Side-chain changes in a minibinder against clam CARP-1

The starting design was a 66-residue minibinder whose three helices and one connecting loop lay against a largely helical face of CARP-1, an ADP-ribosylating protein from Veneridae clams. All structures and binding outcomes described here were computed, not measured.

Target sequence: MPAGKYLYRVLRDDEDPSKGLSARNPGATTAKVSSHVNGLKRSPYISTTASKHAAQAFYWLSVKKWAKKNKKEREDPQKTFKIVEIDKDTLIKENKSVEVIDLSDKSVRDEYLKGNKKLQNYAAKYEEVLVKGFIPANCVKEIHLAALTDTESSSEGYKENDYDVDTDDLVAGAAGMTLNKP

Starting binder sequence: QELTPEELNFKSFLERIDPGKTDEKSVRKQVKKALREFFGPDDFNPEEDTDFIDYIVKMIMKRLNR

A model of the two together, with the target as the first chain:
Amino acid sequence: MPAGKYLYRVLRDDEDPSKGLSARNPGATTAKVSSHVNGLKRSPYISTTASKHAAQAFYWLSVKKWAKKNKKEREDPQKTFKIVEIDKDTLIKENKSVEVIDLSDKSVRDEYLKGNKKLQNYAAKYEEVLVKGFIPANCVKEIHLAALTDTESSSEGYKENDYDVDTDDLVAGAAGMTLNKP
Amino acid sequence: QELTPEELNFKSFLERIDPGKTDEKSVRKQVKKALREFFGPDDFNPEEDTDFIDYIVKMIMKRLNR
């Protein structure tokens, strides 16, 4: 089954889903998609993912970044990040000017990230979907991390195991091999 | 007893831990494997991400050891 109905985002501490979601710089109309994917923080794009697995990975990446910045505060096990599920159909209906750029699609990556293999691999690996425009609160539902794990047998998401392996042959071991064989 | 928010956040790692291999070395190895599977080599380096690995291992050991 291809792309699902929902997008997922791990929120920054300064984001309040009850007020909807905004990009850091909605007025940066000339900012390129490639600049955003490469790390431009003040862009008009909101990063999401179509994949529950990728959202789980983003959650732990956020924890990793927090742990690196807060070395003396790592003894506090209470750090959590909010996670939201965004209904794409409701978003498009509620904000007709919104633009959804689905970088999980190769033809879209080829268009927006042409000439940059590293960014294309990143966007494919994390099934990144960019939203340009405001995401109203009625499109957004806060969820728990447990909802991303697929501990039930219901596998709605697409397994991501073809991220254009840039691995230069780490030790061939048990690690990672099972994810490459759908 | 209800799971704490922290326990809910670590559930995915706790489920991957072999209940017969719960000493710190074994847990650390299993955590590294899980993190490598989620991130791949470009976003996770076990030699550089020791702070992150330590944090995750500490939280798991706390749950396993009481």

Target Trp60 formed the centre of the site, surrounded by binder Phe10, Phe13, Phe39, Phe52 and Ile56. Binder Tyr55 lay against target Val63, Trp66 and Arg74. Salt bridges joined binder Asp43 to target Lys125, binder Asp49 to target Lys64, and binder Asp51 to target Lys71 and Arg74. Each candidate was made from the template, the best binder up to that point, and compared with it.

The candidate p.Asn9Tyr + p.Asp42Glu came out level in the prediction and was not kept. In the binder's first helix, Asn9 had hydrogen-bonded to target Tyr59 and rested on Leu145. In a shifted pose, tyrosine lost that bond but lay against target Trp60 and Leu145, possibly an even trade. Neither acid at binder loop position 42 made steady contact.

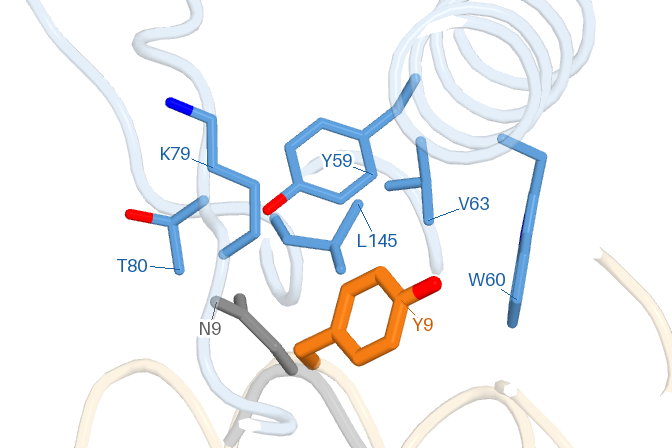
The p.Asn9Tyr change, with the old side chain gray, the new one orange, and target residues including Tyr59, Trp60 and Leu145 blue. Each close-up shows one of several predicted models, with close polar atoms joined by dashes; some don't hold up in repeat predictions, and the text doesn't count them.

With p.Phe38Tyr + p.Phe44Asp, the modelled interface deteriorated. Phe38, in the binder's second helix, had leaned on target Gln56, while binder loop residue Phe44 had grazed target Lys64. Both changes added polarity, but the candidate could not be placed reliably, so contacts could not show which was responsible.

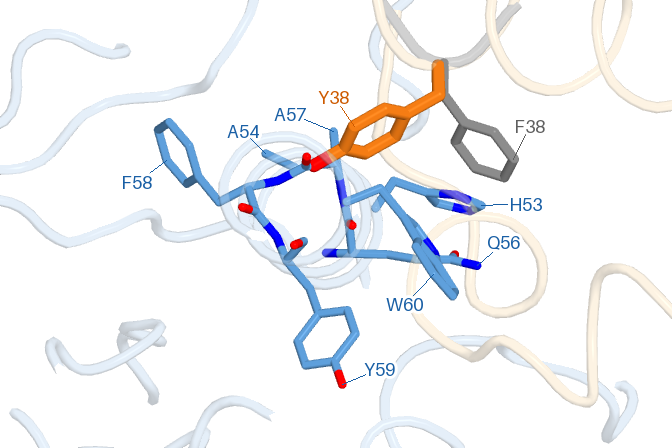
The p.Phe38Tyr change overlaid on the template pose, near target His53, Gln56, Ala57 and Trp60.

The single change p.Asp42Ser was expected to make little difference, and the template was retained. Neither side chain held a steady contact, suggesting that this loop charge was dispensable. The pose shifted and binder Glu6 met target Gln78, without evident benefit.

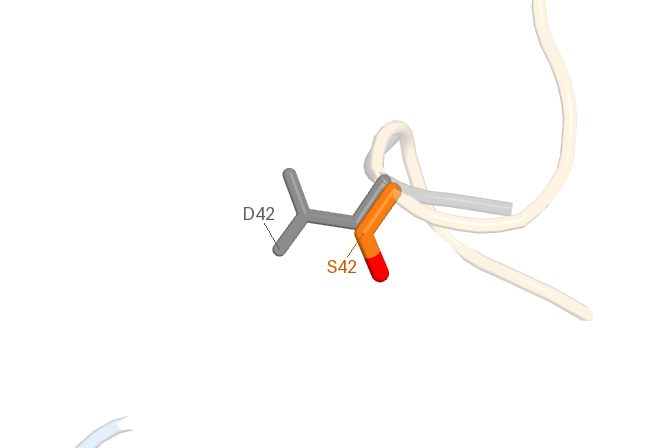
The p.Asp42Ser change with the template overlaid on the new pose and no target residue near enough to draw.

The pair p.Glu15Asp + p.Phe52Asp came out behind in the prediction. Binder Glu15, in the first helix, had no lasting target contact, whereas Phe52, in the third, had covered target Trp60, Val63 and Lys64. No dependable pose emerged. Placing a short, charged group on that largely nonpolar patch seemed the likelier cause.

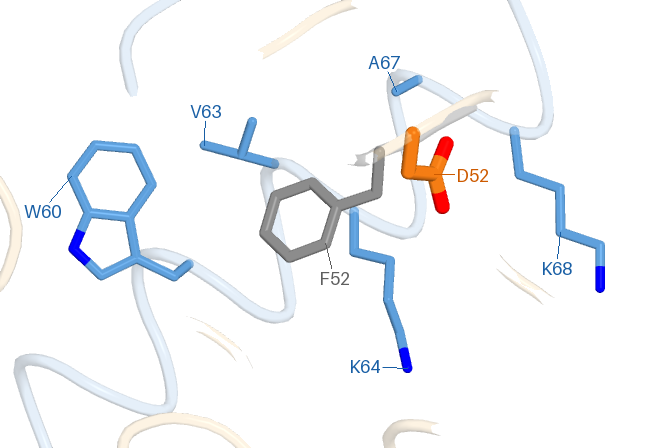
The p.Phe52Asp change overlaid on the template pose, near target Trp60, Val63 and Lys64.

With p.Phe39Leu, the modelled interface improved greatly, and this candidate became the template. Phe39, in the binder's second helix, had contacted target Ala57, Trp60 and Leu61 and made a backbone hydrogen bond to target Lys125. Leucine kept only the Ala57 and Leu61 contacts. As the pose shifted, binder Asp43 reached target Leu61 and binder Phe38 eased away from target Gln56. The contacts alone did not explain so large a gain, although a smaller, branched side chain may have fitted this helical surface better than a rigid ring.

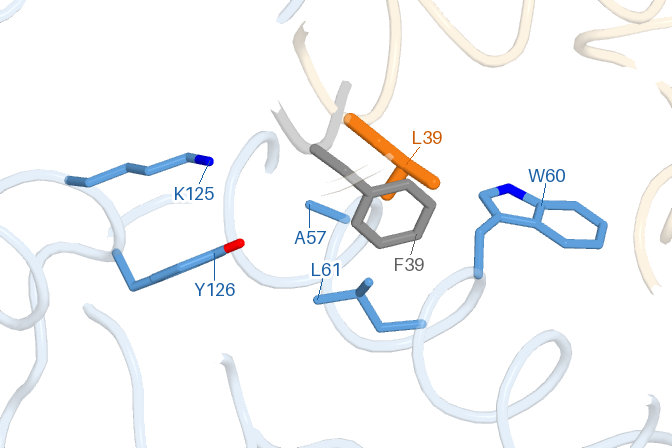
The p.Phe39Leu change among target Ala57, Trp60, Leu61, Lys125 and Tyr126.

The combination p.Asn9His + p.Phe52Arg was expected to hurt severely. Binder Asn9 had only brushed target Trp60, Thr80 and Leu145 in this template, while binder Phe52 still sat against target Trp60, Val63 and Lys64. The candidate's placement was uncertain. Arginine plausibly sacrificed the ring's packing and brought positive charge beside the target lysine, though the histidine could also have contributed.

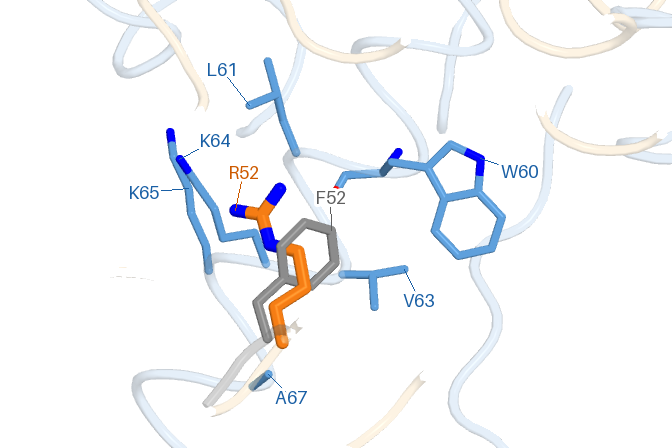
The p.Phe52Arg change overlaid on the template pose, near target Trp60, Val63, Lys64 and Lys65.

On its own, p.Phe10His came out behind in the prediction. Both rings at this first-helix position lay against target Trp60. The pose moved, bringing binder Asn9, Phe38 and Tyr55 against target Tyr59, Gln56 and Pro77, respectively, but these additions did not compensate. The smaller, more polar imidazole was probably a poorer partner for tryptophan.

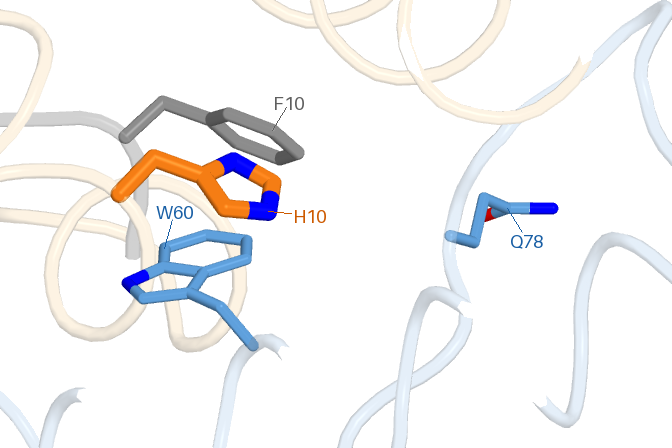
The p.Phe10His change beside target Trp60 and Gln78.

After p.Phe38Tyr + p.Leu39Tyr, the modelled interface deteriorated sharply. Binder Phe38 had loosely touched target His53, Gln56, Ala57, Trp60 and Tyr158, and binder Leu39 had fitted against target Ala57 and Leu61. No reliable pose was obtained. Restoring a large ring at position 39 may have undone the advantage of leucine, although neither tyrosine was tested alone.

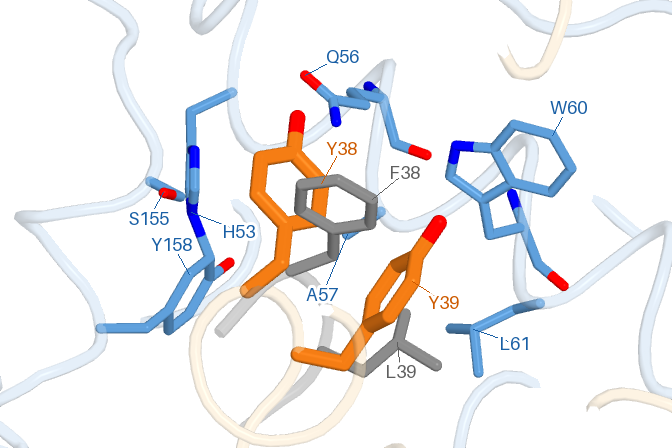
The p.Phe38Tyr + p.Leu39Tyr changes overlaid on the template pose, near target His53, Ala57, Trp60 and Leu61.

The candidate p.Phe44Tyr + p.Phe52Gln fell far behind in the prediction. Binder Phe44 had merely skimmed target Lys64, so suspicion rested more on removing binder Phe52 from target Trp60, Val63 and Lys64. New contacts could not be assigned with confidence. Because glutamine is neutral, the result suggested that losing the nonpolar ring mattered even without an added charge.

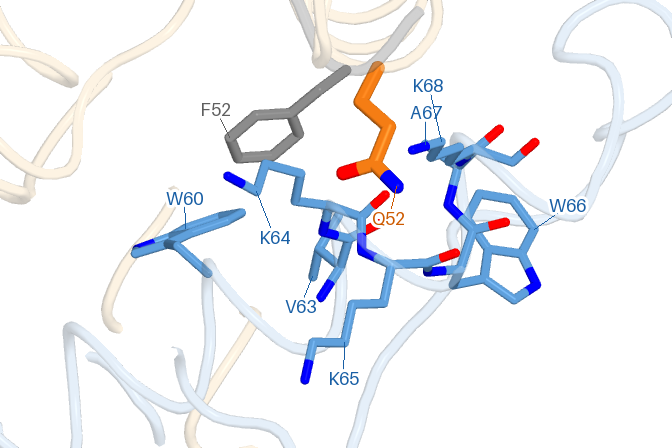
The p.Phe52Gln change overlaid on the template pose, near target Trp60, Val63 and Lys64.

The pair p.Ser12Tyr + p.Phe38Leu was expected to help greatly, and both changes entered the template. Ser12, in the binder's first helix, had scarcely reached target Gln56 and Thr149, whereas the longer tyrosine settled against both. Binder Leu38 nestled against target His53, Gln56, Ala57 and Trp60, which phenylalanine had only grazed. Binder Asn9 also gained a hydrogen bond to target Gln78, and binder Lys11 met target Ala146. Both changes appeared to tighten loose packing, and their contributions could not be separated.

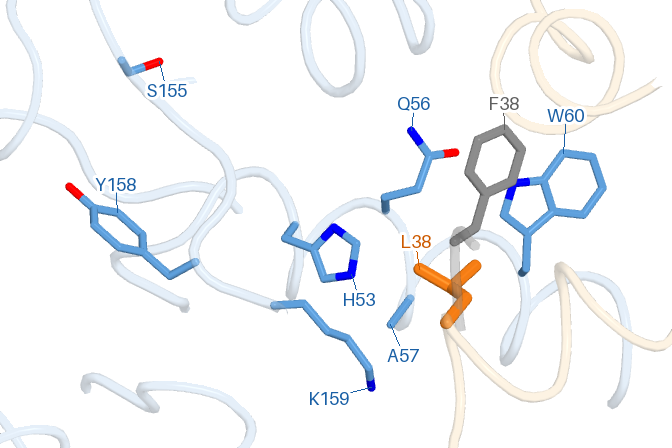
The p.Phe38Leu change among target His53, Gln56, Ala57 and Trp60.

With p.Pro5Thr + p.Leu38Ser, the modelled interface deteriorated markedly. Binder position 5, in the first helix, stayed in marginal contact with target His144. Binder Ser38 replaced leucine's packing with a backbone hydrogen bond to target His53 and a hydrogen bond to target Gln56. In the altered pose, binder Lys62 paired with target Asp76, but binder Asn9 lost its bond to target Gln78 and binder Asp51 its salt bridge to target Lys71. The new polar contacts apparently could not substitute for nonpolar bulk.

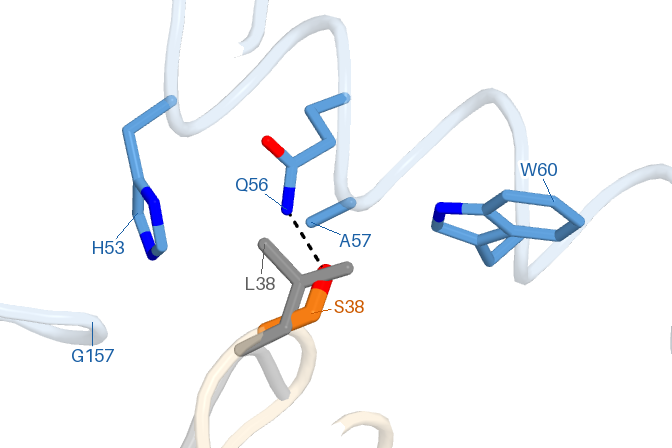
The p.Leu38Ser change with the template overlaid on the new pose, near target His53, Gln56, Ala57 and Trp60.

The candidate p.Phe10His + p.Tyr12Arg came out far behind in the prediction. Binder Phe10 had rested on target Trp60 and Gln78; histidine instead lay against target Trp60 and Tyr59, hydrogen-bonding to the latter. Binder Arg12 lost the packing against target Gln56 and hardly reached Thr149. The binder shifted, its Tyr55 gaining contacts with target Ala67, Pro77 and Gln78, while its Leu8 left target Ala146 and its Asn9 lost hydrogen bonds to target Gln78 and His144. The first helix seemed less well seated, probably in part because of the histidine, which had been unfavorable alone.

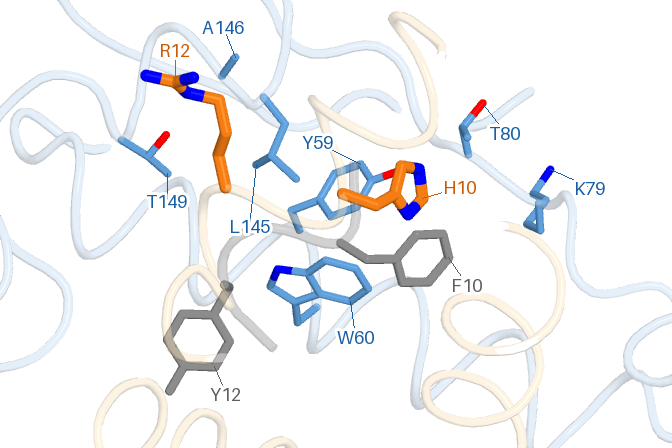
The p.Phe10His + p.Tyr12Arg changes near target Tyr59, Trp60, Ala146 and Thr149.

The change p.Asp42Glu left the modelled interface about the same and was not adopted. The longer acid in the binder loop exchanged a glancing contact with target Ala175 for equally faint ones with Gly176 and Met177, consistent with a peripheral position.

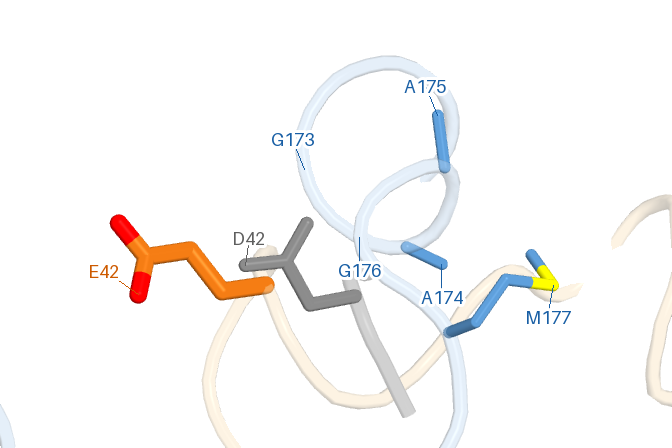
The p.Asp42Glu change beside target Ala175, Gly176 and Met177.

Together, p.Leu38Gly + p.Phe52Arg were expected to hurt badly. Binder Leu38 had covered target His53, Gln56 and Ala57, binder Phe52 had covered target Val63 and Lys64, and both had touched target Trp60. The candidate had no trustworthy pose. It presumably lost both nonpolar supports, and glycine may also have destabilized the second helix.

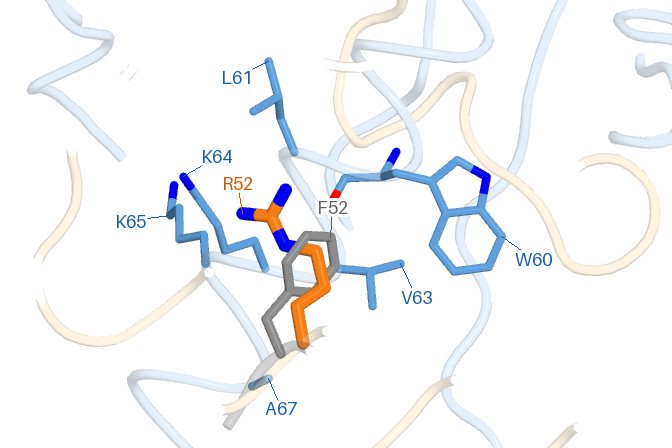
The p.Phe52Arg change overlaid on the template pose, near target Trp60, Leu61, Val63 and Lys64.

The pair p.Ile60Leu + p.Arg63Phe came out ahead in the prediction and was kept. Both positions lay in the binder's third helix and had lacked steady target contact. Binder Leu60 still had none, and binder Phe63 only brushed target Gln78. These contacts did not explain the gain, which might have reflected packing within the binder.

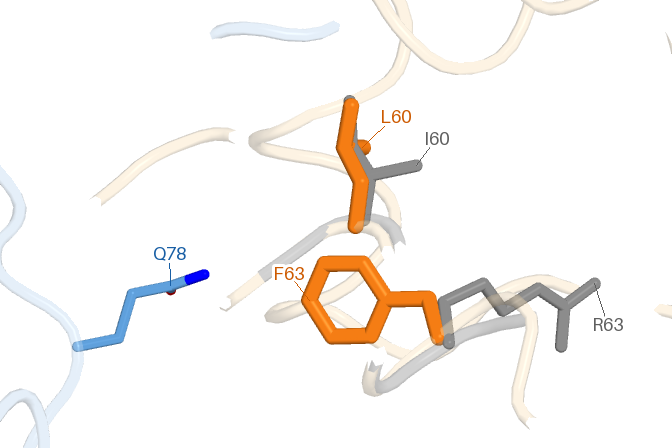
The p.Ile60Leu + p.Arg63Phe changes, with target Gln78.

That candidate was the best overall and came out far ahead of the starting design in the prediction. It carried p.Ser12Tyr + p.Phe38Leu + p.Phe39Leu + p.Ile60Leu + p.Arg63Phe, and its interface was modelled with confidence.

Final binder sequence: QELTPEELNFKYFLERIDPGKTDEKSVRKQVKKALRELLGPDDFNPEEDTDFIDYIVKMLMKFLNR

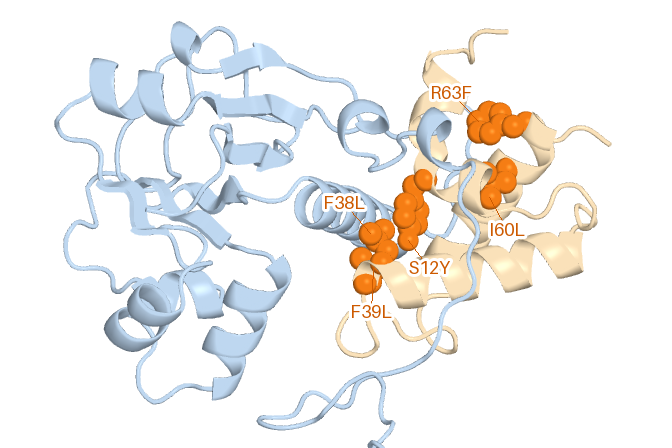
The final complex, with the target pale blue, the binder pale orange, and side chains that differ from the start as orange spheres.

Overall, the predictions favored a binder that enclosed target Trp60 and its helical neighbours with nonpolar side chains of suitable size. On the binder, this meant phenylalanine at positions 10 and 52, leucine at 38 and 39, and tyrosine at 12 against target Gln56; among these, only positions 10 and 39 were tested singly. Binder Phe13, Tyr55 and Ile56 completed the patch but were never varied. Around it, the final model linked binder Asn9 to target Gln78 and His144, binder Asp43 to target Lys125 and Tyr126, and binder Asp49 to target Lys64. Binder position 42 tolerated every change tried, and Leu60 with Phe63 was favored for unclear reasons. The predictions disfavored binders carrying histidine at 10, arginine at 12, tyrosine, serine or glycine at 38, an aromatic ring at 39, or a polar or charged residue at 52.